# Designing a minibinder for a Mor transcription activator family protein

Target sequence: MTLDKLTMEQLHGSQLEIAEVIGIEAYRKLVASYGGSSIYISKADSVMNGLRDAEIFRRFDGSNYLELAHAFNLAENTIRDIIYRQSTDREAHQMTFF

Starting binder: GWSPAERREYAQMALRAAEMLEHIMQIFREGHPENNKALAREERRLKREGASGAEVEAVRAQLPRAATLFKRFMRDFRRRLRGARALARALG

Modelled complex:
Amino acid sequence: MTLDKLTMEQLHGSQLEIAEVIGIEAYRKLVASYGGSSIYISKADSVMNGLRDAEIFRRFDGSNYLELAHAFNLAENTIRDIIYRQSTDREAHQMTFF
Amino acid sequence: GWSPAERREYAQMALRAAEMLEHIMQIFREGHPENNKALAREERRLKREGASGAEVEAVRAQLPRAATLFKRFMRDFRRRLRGARALARALG
Repeated sequence: MTLDKLTMEQLHGSQLEIAEVIGIEAYRKLVASYGGSSIYISKADSVMNGLRDAEIFRRFDGSNYLELAHAFNLAENTIRDIIYRQSTDREAHQMTFF
Repeated sequence: GWSPAERREYAQMALRAAEMLEHIMQIFREGHPENNKALAREERRLKREGASGAEVEAVRAQLPRAATLFKRFMRDFRRRLRGARALARALG
């Protein structure tokens, strides 16, 4: 969708912050390419994190925290939290996968 | 687990996310300096035209705010880009 008449006055929240950084012309280019919805971007992140966490859990052998941290470019504490959360989710029979 | 076909599909999703983030970052790298130039021109214009001190300061204050926001957005995009690439490697 092309919004040639989009103006600063129509923006709010993170949309306005982006336009404050790059200007309304560059913001229109962003919207033309990707729709500009922060909700769509957040939903894509949630899906990517779900896939990431599932693969981390699959590779976890009981002790390889540092190996996983390196492989996924995450802090070791983040790996530990993911593994704990995946264990709790599996016990609750809930998965974040498609 | 996932079938080999499913793993390939998810890896491709991660690669597409990385490509999107790279393009968004390029839009920011190009647009931010041009916006700064436009703000500086507007400040000079307002001074020439005798605008109030408050009007001039409102434009002037946008420069440091934009710089702070730019740093935060780029840091976030770089983090997300690294994550998408790592996931694509892990699933590929």

All structures and binding effects described here are computed, and none has been measured.

## The two helices and their target partners

Q: May I ask whether the binder substitutions Y10→P and L91→F are bad news for binding?

A: No, the prediction is neither good nor bad, so the starting design remains the baseline. In helix 1, Y10 rests against the target's L51, which proline only grazes, though the binder's M13 shifts onto L51 in possible compensation. In helix 2, F91 lies against the target's E55 as leucine does.

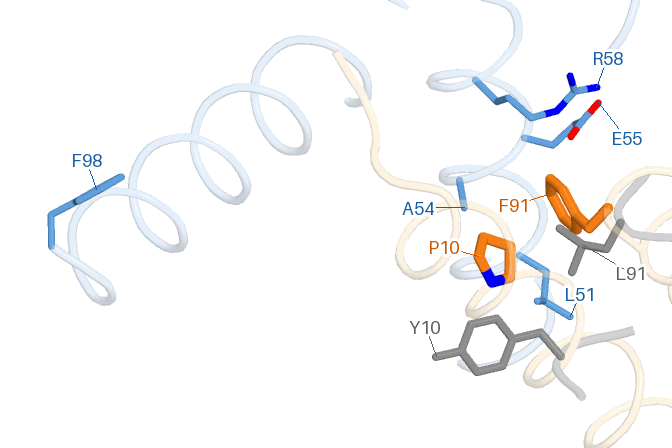
Y10→P and L91→F near the target's L51, E55 and R58, with old side chains gray, new ones orange and target residues blue. Here and below, any dashes link polar atoms that lie close in one sampled model; the description keeps to bonds found in a majority of the models.

Q: Would you estimate that R7→V with N35→D improves, impairs or maintains binding?

A: It likely impairs it severely, and no reliable bound arrangement emerges. In the baseline, R7 forms a salt bridge with the target's E55, and N35 hydrogen-bonds to the backbone of the target's E20 and V21. Valine cannot form that bridge, and aspartate brings negative charge near E20, so either could be responsible.

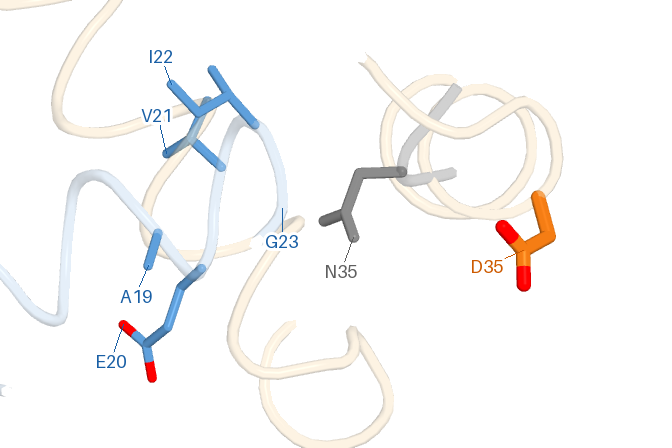
N35→D, laid onto the baseline's pose, beside target residues A19 to G23.

Q: How is binding affected by A17→F with I24→Y?

A: Positively, in the prediction, and this mutant becomes the baseline. Both positions lie in helix 1. A17 has no consistent partner, whereas phenylalanine reaches the target's I41, A44 and M48. Y24 keeps isoleucine's contacts with the target's L30 and Y34, adds I41 and hydrogen-bonds to S37. The rings plausibly cover more hydrophobic surface, though their contributions cannot be separated.

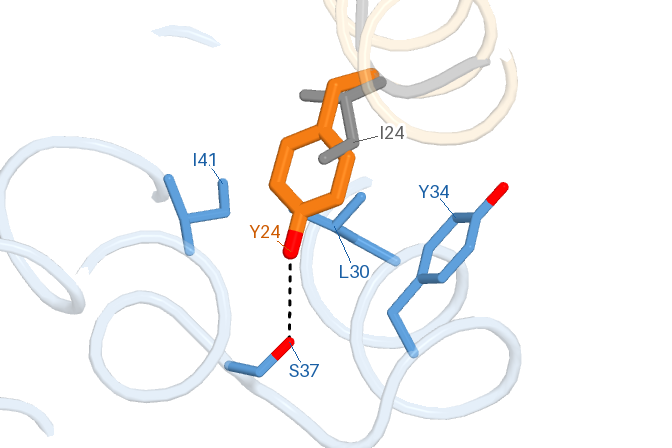
I24→Y among the target's L30, Y34, S37 and I41.

Q: Is N35→Q bad news for binding?

A: No, it is predicted to be neutral, and the baseline stands. Glutamine loses the hydrogen bond to the target's V21 backbone but keeps the one to E20 and still lies along V21, I22 and G23. One such bond appears to suffice.

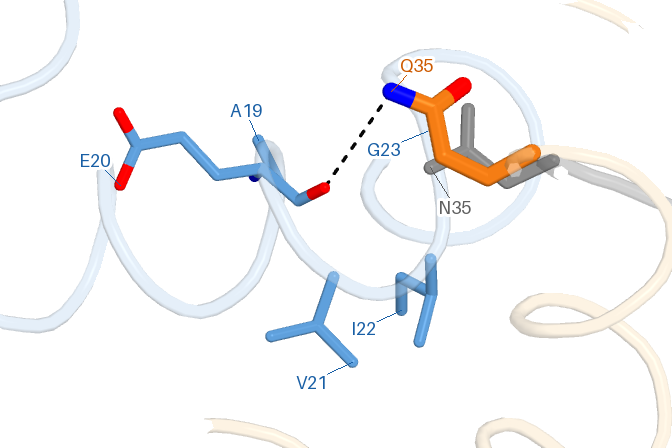
N35→Q beside the target's E20, V21, I22 and G23.

Q: Does F28→W with A90→E improve, impair or maintain binding?

A: It likely maintains it, and neither is kept. Tryptophan covers the same target residues as phenylalanine: I18, V21 and I22. E90 adds a salt bridge to the target's R59, but the binder's F73 loses hold of I18 and V21, so gains and losses may cancel.

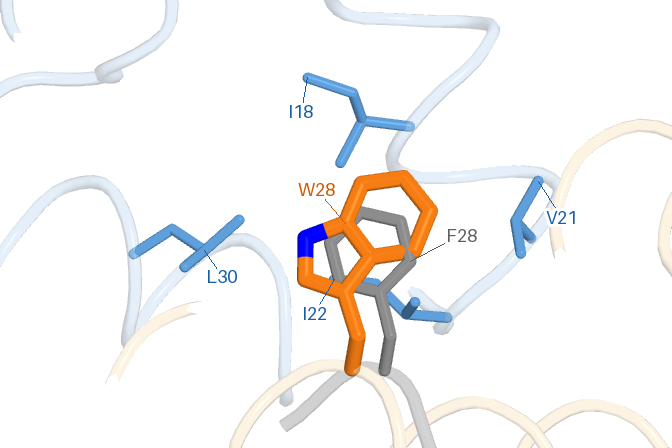
F28→W against the target's I18, V21, I22 and L30.

Q: How does binding respond to A66→E with A90→S?

A: Negatively, according to the model. In helix 2, A66 only skims the target's E20 and V21, while glutamate presses against E20, probably an unfavorable meeting of like charges. S90 keeps contact with the target's R59 and F72 and adds a hydrogen bond to E55, yet the pair still falls short of the baseline.

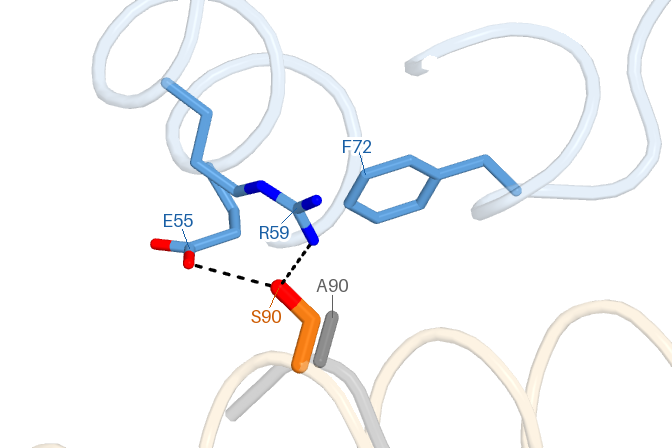
A90→S near the target's E55, R59 and F72.

Q: Might G31→L with R82→M be bad news for binding?

A: Yes, it is predicted to be. Leucine settles against the target's I22, which glycine hardly reaches, and position 82 only brushes the target's N73 with either side chain. The binder's M20 loses the target's Y34, but the contacts give no clear cause.

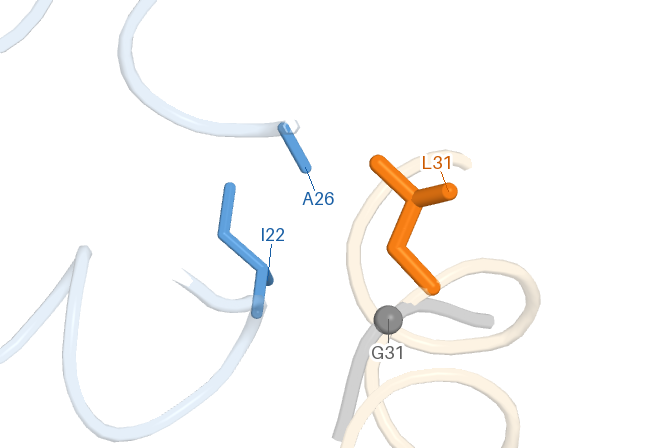
G31→L beside the target's I22 and A26.

Q: What is your estimate for L69→Q: improved, impaired or maintained binding?

A: Likely improved, and the mutant becomes the baseline. In helix 2, leucine leans on the target's E17 and V21, which glutamine hardly touches. Elsewhere, the binder's F17 gains the target's D45 and its I27 gains A26, while its R65 loses a salt bridge to E20. A polar residue may suit this acidic edge, but the contacts alone do not explain the improvement.

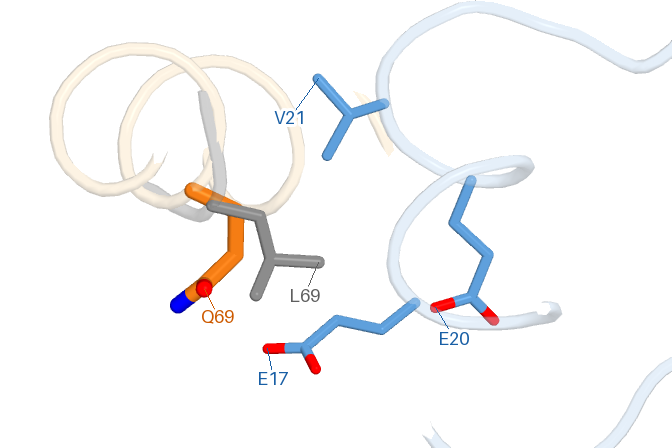
L69→Q near the target's E17, E20 and V21.

## Around the target's D45 and M48

Q: How is binding affected by F17→M with L91→K?

A: Very negatively, in the prediction. Methionine keeps the target's A44 and M48 but trades D45 for V47. Lysine leaves the target's E55 and just reaches R58, another positive charge, while the binder's R7 loses its bridge to E55. Both the missing ring and the added charge are plausible causes.

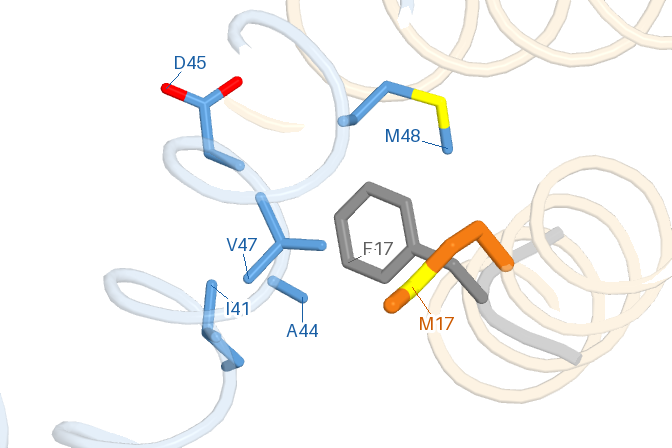
F17→M among the target's I41, A44, D45, V47 and M48.

Q: Could I ask whether F17→L with R80→Q is bad news?

A: Yes, predicted binding is far weaker. Leucine keeps the target's A44 and M48 but no longer reaches D45. In helix 2, Q80 still touches D45 but lacks the charge for arginine's salt bridge. Both substitutions loosen the hold on the same target residue, which may explain the large loss.

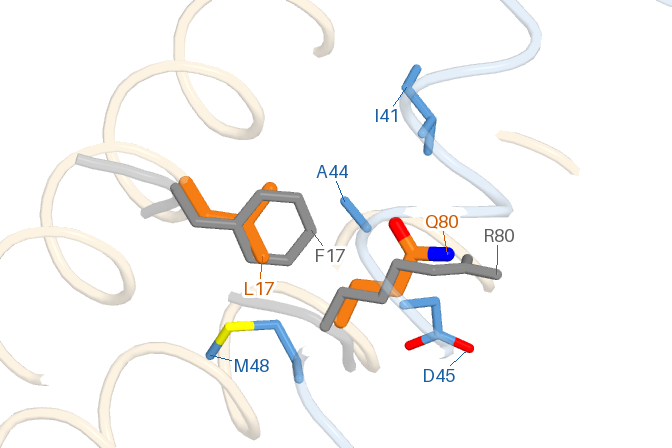
F17→L and R80→Q beside the target's I41, A44, D45 and M48.

## Around the target's V21 and Y34

Q: Does H23→D with F73→L improve, impair or maintain binding?

A: It likely impairs it. Aspartate preserves histidine's hydrogen bond and packing with the target's Y34. The binder's F73, however, spans the target's E17, I18 and V21, whereas leucine merely grazes V21, and the binder's F28 loses V21 too. Poorer coverage of this patch seems the likelier cause.

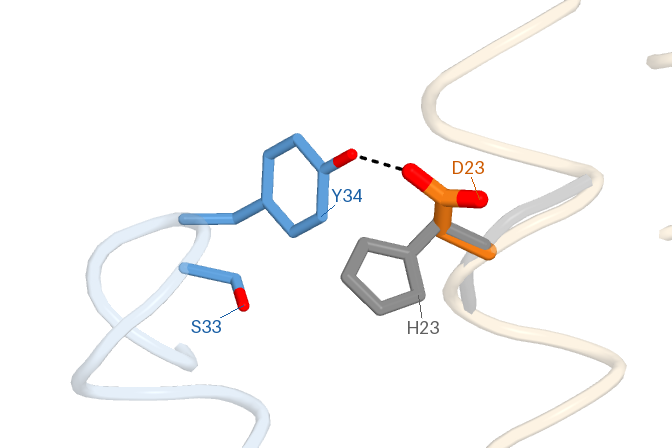
H23→D next to the target's S33 and Y34.

Q: What happens to binding with Q69→A and F73→S?

A: It is predicted to suffer. Alanine, like glutamine, makes little contact, but serine gives up all of phenylalanine's packing, and the binder's R72 loses its salt bridge to the target's E17. Both mutants with a smaller residue at 73 fare worse, suggesting that the ring matters, although neither isolates it.

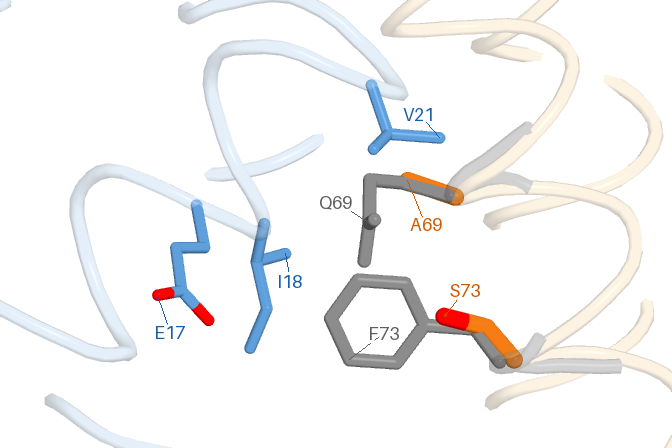
Q69→A and F73→S near the target's E17, I18 and V21.

## The target's I41 and the flanking patches

Q: Is R80→K with A86→I bad news for binding?

A: No, it is predicted to be good news, and both enter the baseline. Lysine keeps the salt bridge to the target's D45 and adds packing on I41, which the binder's F77 now also touches. Isoleucine keeps alanine's contact with the target's F72 and extends to N73. Extra packing with the charge pair intact probably helps, though the credit cannot be divided.

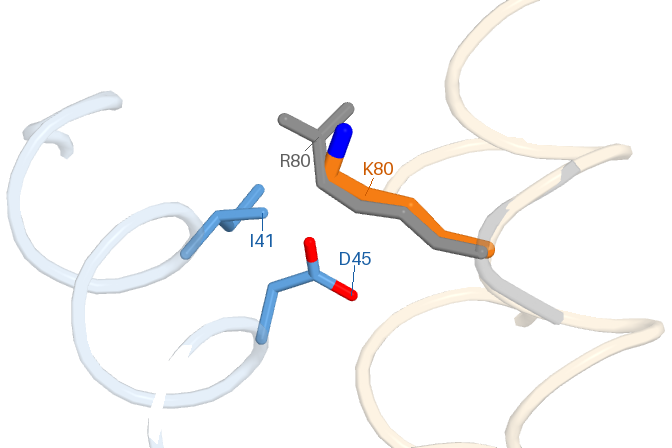
R80→K beside the target's I41 and D45.

Q: Would M20→V with L91→R improve, impair or maintain binding?

A: It likely impairs it greatly, and the binder shifts position. Valine keeps the target's Y34 but loses methionine's contact with I41. Arginine gives up leucine's packing on the target's E55 and finds no stable partner. The binder's K80 and L87 also lose the target's I41 and M48, respectively.

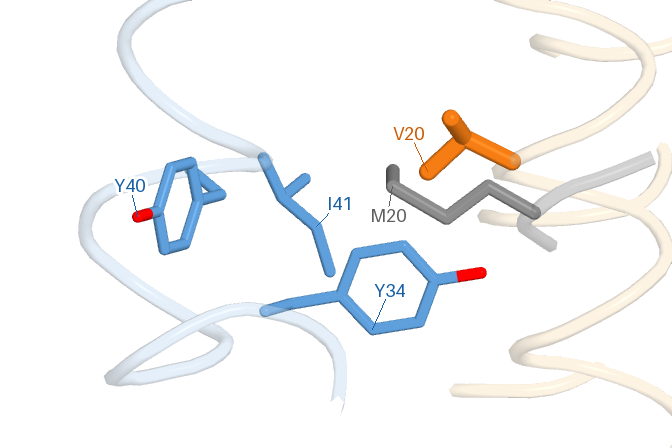
M20→V near the target's Y34, Y40 and I41.

Q: How is binding affected by I27→L with N35→H?

A: It isn't, really, in the prediction, so the baseline stays. Leucine holds the target's K29 and L30 while losing A26. Histidine, like glutamine earlier, keeps the hydrogen bond to the target's E20 backbone and the packing from V21 to G23. Both sites seem to tolerate similar side chains.

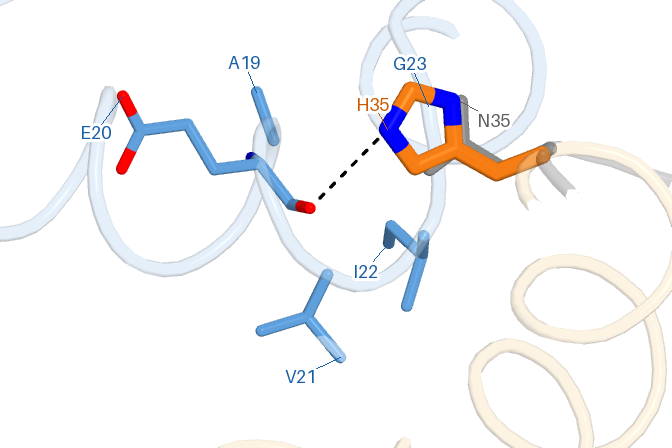
N35→H alongside target residues A19 to G23.

Q: Is M20→V with L91→V bad news, if I may ask?

A: No, neither good nor bad by prediction, and it is not adopted. V20 keeps the target's Y34 and swaps I41 for Y40, while V91 stays against E55. This mutant differs from the earlier M20→V mutant only at position 91, which points to arginine as the cause of that loss. Positive charge may be unwelcome near the target's R58 and R59, consistent with the lysine mutant.

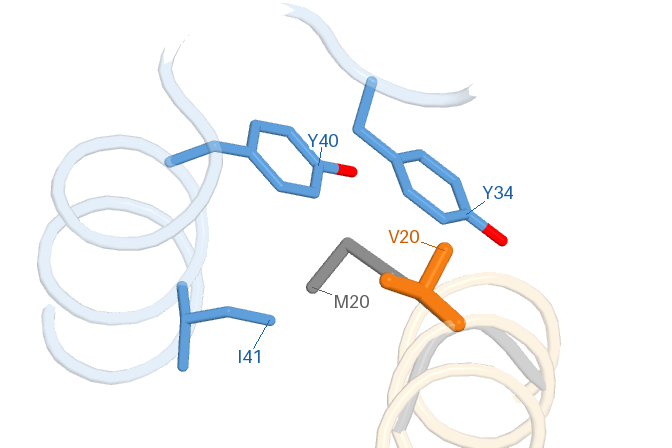
M20→V beside the target's Y34, Y40 and I41.

Q: Does Y10→V improve, impair or maintain binding?

A: It likely impairs it. Valine still rests against the target's L51, as tyrosine does, so the contacts do not explain the drop. Size alone is no answer either, since proline was tolerated alongside L91→F in the starting design.

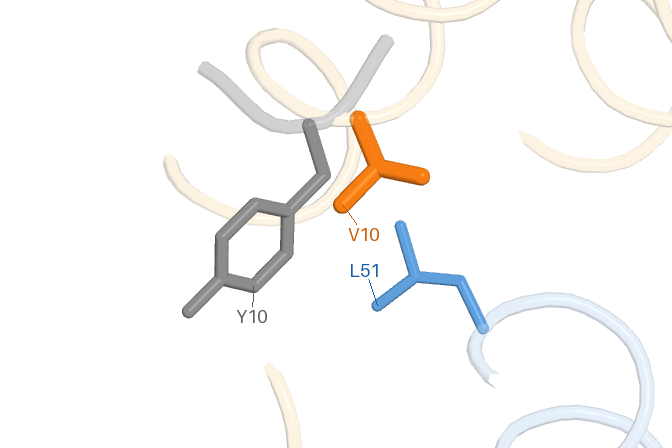
Y10→V next to the target's L51.

## What this target wants

The best design carries A17→F, I24→Y, L69→Q, R80→K and A86→I. It has a confidently modelled interface and is predicted to bind far better than the start.

Final binder: GWSPAERREYAQMALRFAEMLEHYMQIFREGHPENNKALAREERRLKREGASGAEVEAVRAQLPRAATQFKRFMRDFRRKLRGARILARALG

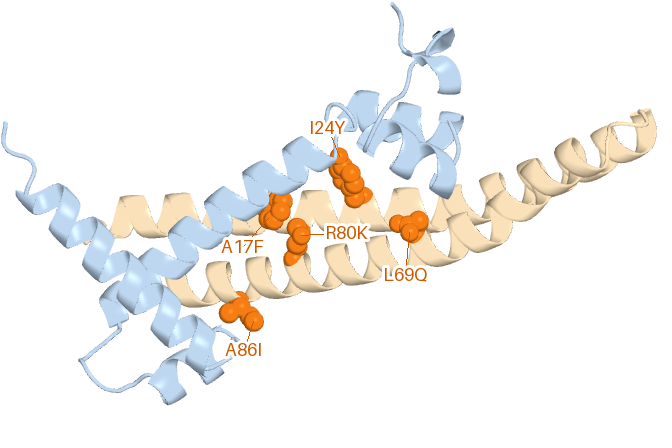
The final complex, with the target pale blue, the binder pale orange and side chains that differ from the start as orange spheres.

The predictions favor aromatic rings on the target's hydrophobic patches: binder F17 over I41, A44 and M48, Y24 over L30 and Y34, and F28 and F73 over I18 and V21. The binder's Y10 and L87 cover the target's L51, and its I86 rests on F72.

Around this core, they favor positive residues at binder positions 7 and 80, paired with the target's E55 and D45, a neutral hydrogen-bond donor at 35, and glutamine over leucine at 69. Position 91 accepts leucine, valine or phenylalanine.

They disfavor positive charge at binder position 91 and valine at 10. Less certainly, because those substitutions come in pairs, they disfavor losing the rings at 17 and 73 or placing acidic residues near the target's E20.